An aspartate on a helix of EsaB, a type VII secretion accessory factor from Staphylococcus aureus, is the landmark of this site: in the starting antibody Fv, a tyrosine, an arginine and a lysine converge on it. Beside it lies a leucine-rich patch, and beyond that are strands bearing charged side chains.

Target sequence: MNQHVKVTFDFTNYNYGTYDLAVPAYLPIKNLIALVLDSLDISIFDVNTQIKVMTKGQLLVENDRLIDYQIADGDILKLL

Starting antibody: VH: QITLKESGPTLVKPTQTLTLTCTFSGFSLSASYMYVSWIRQPPGKALEWLASIIFEDYIFYNPSLKSRLTVTKDTSKNQVVLTMTNMDPVDTATYYCARTKILGIEYWGQGTLVTVSS VL: DIQMTQSPSSLSTSVGDRVTITCRASQDISKWLAWYQQKPGKAPKLLIYDASSLQSGVASRFSGSGSGTDFTFTISSLQPEDVATYFCQQNDDTPYTFGQGTKLEIK

The structures and binding effects described here come from computation, and none is an experimental measurement. Numbering is sequential along each chain. Antibody residues are marked heavy or light, and unmarked residues, such as that aspartate, D38, belong to the target. Each mutant is made from the incumbent, the best design so far, and compared with it.

## Heavy Y33E + F55H + K101H

Heavy Y33 lies against A34 and L35 and hydrogen-bonds to D38, while heavy F55 touches L27 and N31. Heavy K101 meets D38 and S39 and forms a salt bridge with D41. The mutant scores level with the incumbent and is set aside.

The glutamate hydrogen-bonds to N31, heavy H55 keeps L27, and heavy H101 keeps S39. The lost polar contacts may be dispensable, or the new ones may offset them.

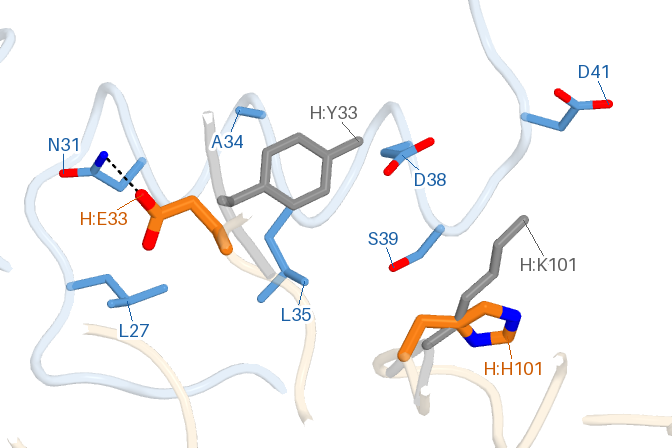
Heavy Y33E and K101H near target N31, D38 and D41, with old side chains gray, new ones orange and target residues blue. Here and below, any dashes link polar atoms that lie close in one sampled model; the text goes by what most predictions agree on, which may be fewer bonds.

## Heavy F60W + K101N + light W32I

Heavy F60 rests on H4 and Y26, heavy K101 pairs with D41, and light W32 covers K6, D20 and L21. Predicted affinity holds steady, and the incumbent stays.

The new tryptophan touches Q3 and H4, the asparagine S39, and the isoleucine D20 and L21. A smaller hydrophobic group seems acceptable at light 32, although the accompanying mutations could mask a cost.

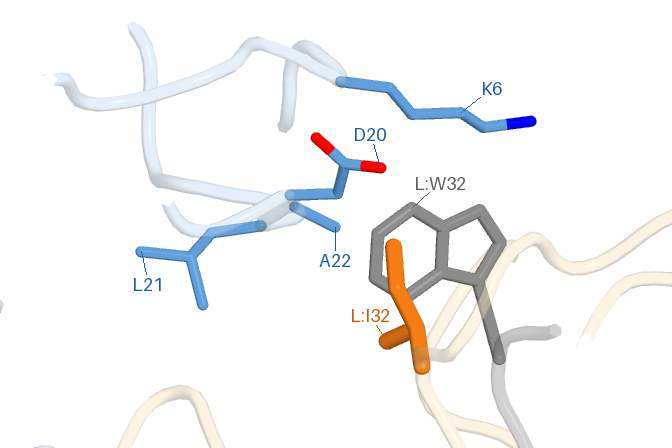
Light W32I beside target K6, D20, L21 and A22.

## Light D93T

Light D93, in CDR-L3, hydrogen-bonds to N2. The mutation is computed to be neutral and is not kept.

Threonine only grazes N2, while heavy Y58 gains hydrogen bonds to Q3. The target's N-terminus may be adaptable enough to exchange one partner for another.

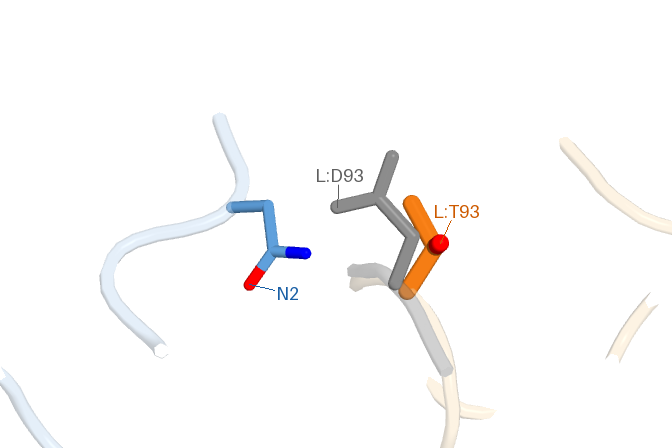
Light D93T beside target N2.

## Light K31N

Light K31, in CDR-L1, forms a salt bridge with D20. The mutant scores below the incumbent and is dropped.

The model gives no reliable placement for the asparagine, so the cause is unclear. Losing the bridge is an incomplete explanation, since it also disappears in the light D93T mutant without penalty.

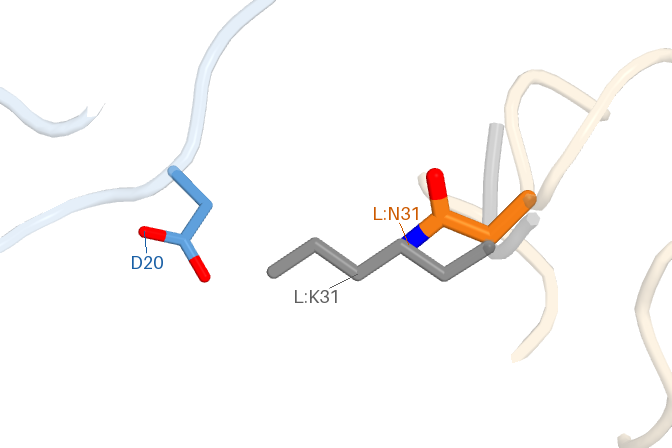
Light K31N beside target D20.

## Heavy Y33L + Y58W + light K31Y

Heavy Y33 contacts A34, L35 and D38, heavy Y58 lies along Y26, L27 and P28, and light K31 pairs with D20. Predicted affinity is essentially unchanged, so the incumbent remains.

Leucine touches N31, tryptophan spreads over N2, Q3 and P24 through Y26, and light Y31 hydrogen-bonds to D20. In this combination, an uncharged partner for D20 appears sufficient.

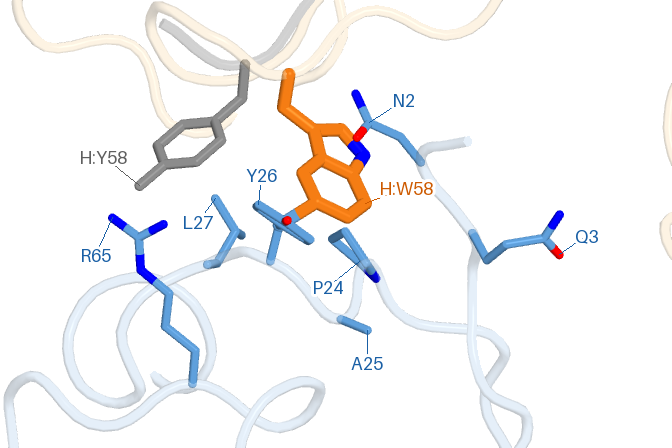
Heavy Y58W among target N2, Q3 and P24 through L27.

## Heavy K101H

Heavy K101, in CDR-H3, hydrogen-bonds to the D38 backbone, touches S39 and bridges to D41. On its own, the histidine mutation scores about even and is not retained.

Only the S39 contact survives at this position. Heavy E106 also ceases to sit near the like-charged D41, so reduced repulsion may compensate for the lost attraction.

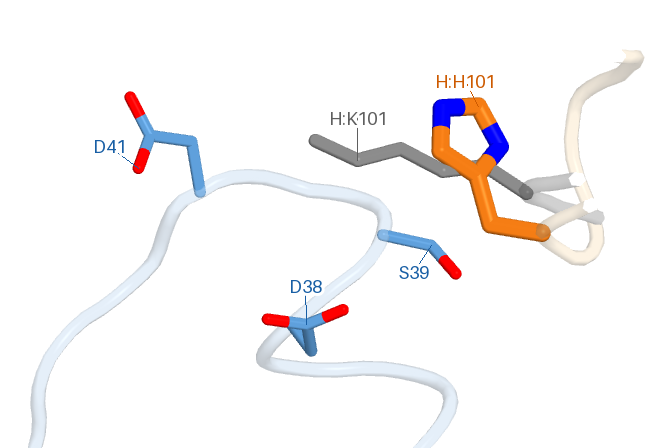
Heavy K101H near target D38, S39 and D41.

## Heavy I102L

Heavy I102, in CDR-H3, sits among L21, L35, V36 and S39, with its backbone hydrogen-bonded to S39. Predicted affinity rises, and the mutant becomes the incumbent.

Leucine preserves the helix contacts and the backbone bond but leaves L21. With no new partner, the contacts do not explain the gain. Moving the side chain's branch one carbon outward may give an easier fit against the helix.

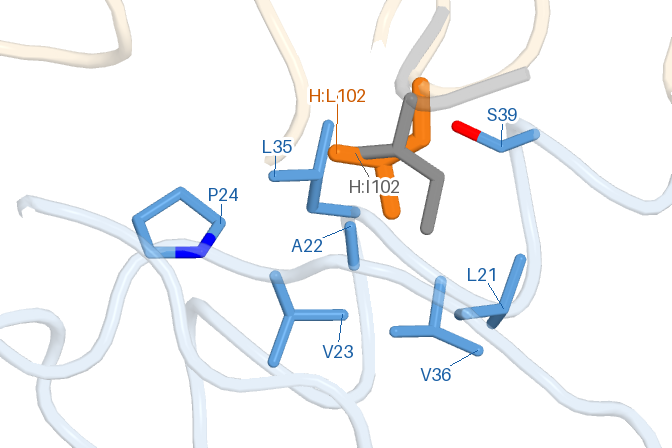
Heavy I102L among target L21, L35, V36 and S39.

## Light T94Y

Light T94, in CDR-L3, only brushes M1, Q3 and H4 in the new incumbent. Tyrosine is computed to make little difference and is left out.

Its ring settles against H4, but light Y96 loses a hydrogen bond to that histidine, which suggests an even trade.

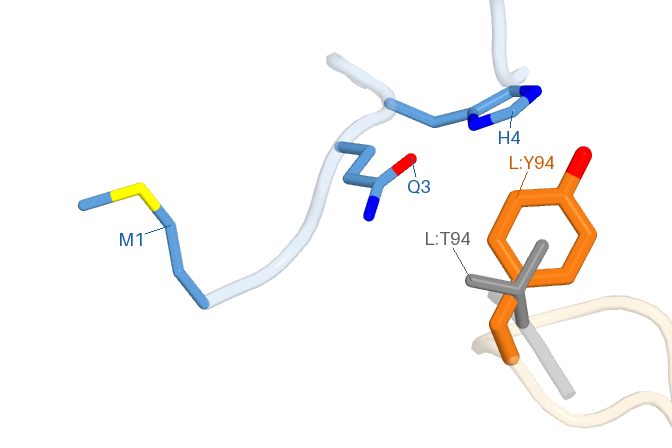
Light T94Y near target M1, Q3 and H4.

## Light W32F

Light W32, in CDR-L1, now lies across the strand residues D20, L21 and A22. The mutant scores above the incumbent and replaces it.

Phenylalanine keeps those contacts and adds K6. The smaller ring may seat more comfortably on the strands, though K6 alone is a doubtful explanation, because tryptophan also reaches it in the starting design.

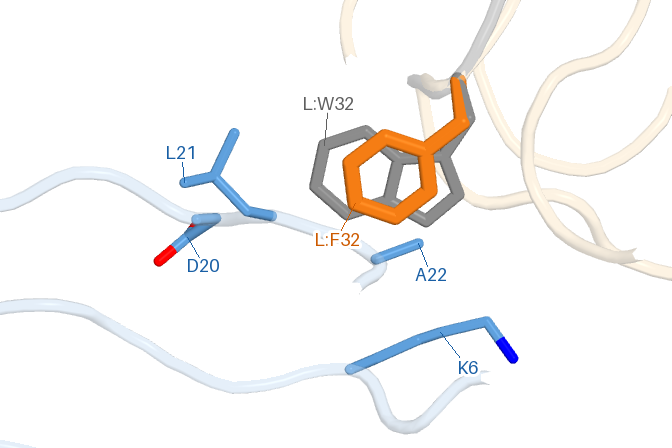
Light W32F against target K6, D20, L21 and A22.

## Heavy I54Y

Heavy I54, in CDR-H2, makes glancing contact with P24, L27 and L35. Predicted affinity stays about the same, and isoleucine is retained.

Tyrosine presses more fully on these residues, but heavy Y58 leaves Y26 and heavy K101 loses its bond to the D38 backbone. Filling this space may cost the neighbors as much as it gains.

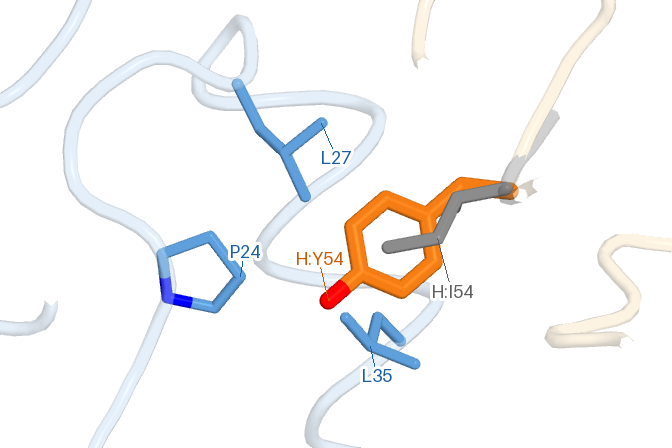
Heavy I54Y near target P24, L27 and L35.

## Heavy Y58F + light K31E + light D93I

Heavy Y58 rests on Y26 and L27. Light K31 is only just in reach of D20, as light D93 is of N2, Q3 and H4. Predicted affinity falls sharply, and the mutant is discarded.

The antibody shifts on the target. Phenylalanine touches L27 and P28, glutamate bridges to K6, and isoleucine finds no stable partner. Heavy L102 loses V36 and S39, and heavy L103 loses L21. A negative charge near D20 could drive this displacement, but no single mutation can be blamed.

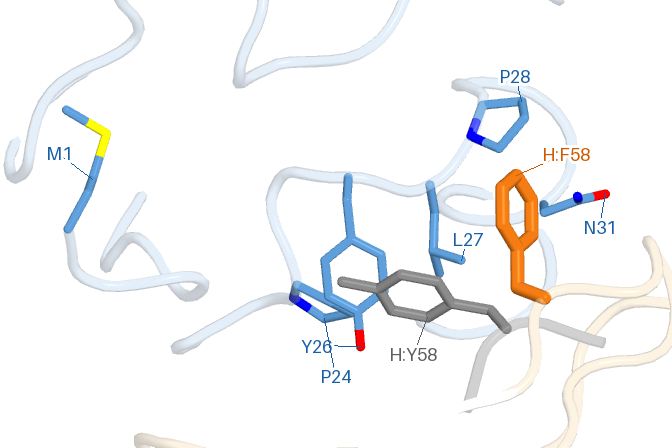
Heavy Y58F near target Y26, L27 and P28.

## Heavy E56S + L103M + light D92Q

Heavy E56, in CDR-H2, has no lasting target contact. Heavy L103, in CDR-H3, touches L21, and light D92, in CDR-L3, forms a salt bridge with K6. The combination is computed to be favorable and becomes the incumbent.

Serine likewise has no steady partner, methionine extends from L21 to S39 and L40, and glutamine hydrogen-bonds to K6 while lying against it. Methionine's flexible reach may help, as may removing negative charge near a site bearing several aspartates, but this mutant cannot separate the contributions.

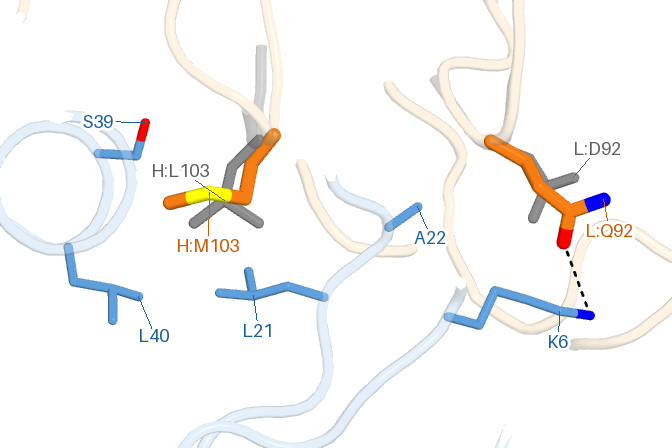
Heavy L103M and light D92Q with target K6, L21, S39 and L40.

## Light Q92D

Light Q92 touches and hydrogen-bonds to K6, and this mutation restores the original aspartate. It is computed to be probably unfavorable, so glutamine stays.

The salt bridge returns, while heavy M103 loses L40 and heavy Y33 loses A34. Glutamine thus probably contributes to the preceding gain, perhaps because a neutral amide is less costly to withdraw from water than a carboxylate.

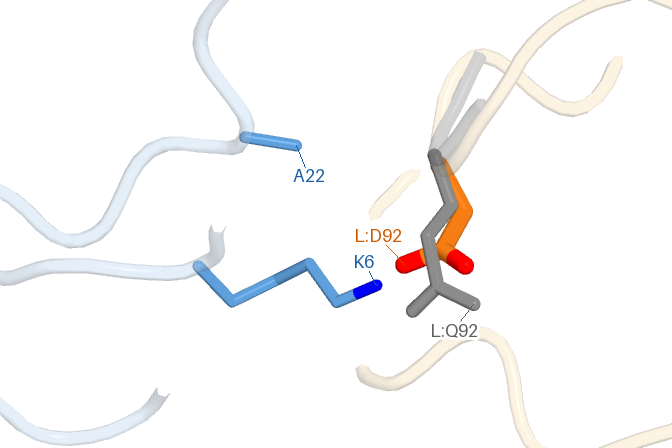
Light Q92D near target K6 and A22.

## Heavy Y33R

Heavy Y33, in CDR-H1, lies against A34 and D38. The mutant scores on a par with the incumbent and is not adopted.

Arginine touches A34 without bridging to D38. That aspartate already pairs with heavy R99, which may leave little for another positive charge to gain.

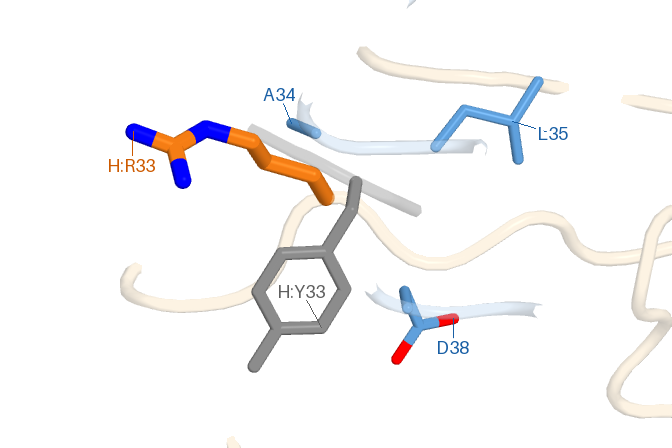
Heavy Y33R near target A34, L35 and D38.

## The resulting design

The best design carries heavy E56S + I102L + L103M and light W32F + D92Q. It scores far above the starting antibody, and its interface is predicted with moderate confidence.

Final sequence: VH: QITLKESGPTLVKPTQTLTLTCTFSGFSLSASYMYVSWIRQPPGKALEWLASIIFSDYIFYNPSLKSRLTVTKDTSKNQVVLTMTNMDPVDTATYYCARTKLMGIEYWGQGTLVTVSS VL: DIQMTQSPSSLSTSVGDRVTITCRASQDISKFLAWYQQKPGKAPKLLIYDASSLQSGVASRFSGSGSGTDFTFTISSLQPEDVATYFCQQNQDTPYTFGQGTKLEIK

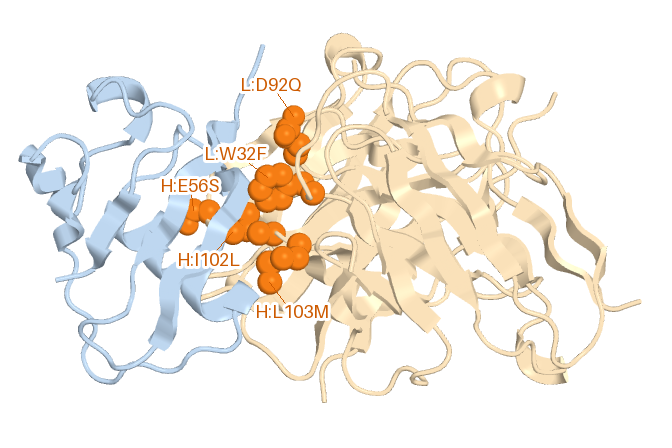
The final complex, with the target pale blue, the antibody pale orange and side chains that differ from the start shown as orange spheres.

## What EsaB wants from a binder

The predictions favor well-fitted hydrophobic side chains in CDR-H3. Leucine is preferred to isoleucine at heavy 102, where it meets V23, L35 and V36 and its backbone bonds to S39. Methionine at heavy 103 spans L21, S39 and L40, though its benefit is never isolated. Heavy Y35 on L35 and heavy R99 on D38 appear in both the starting and final interfaces, but are untested by mutation.

On the strands, the predictions favor phenylalanine over tryptophan at light 32, and probably glutamine over aspartate at light 92, facing K6. Heavy 33 and 101 tolerate the replacements tried, and larger rings at heavy 54 or light 94 bring no computed advantage.

The changes to avoid are asparagine at light 31 and the combination heavy Y58F + light K31E + light D93I, which dislodges CDR-H3 from V36 and S39. At this site, predicted affinity appears to depend more on side-chain fit than on added bulk or salt bridges.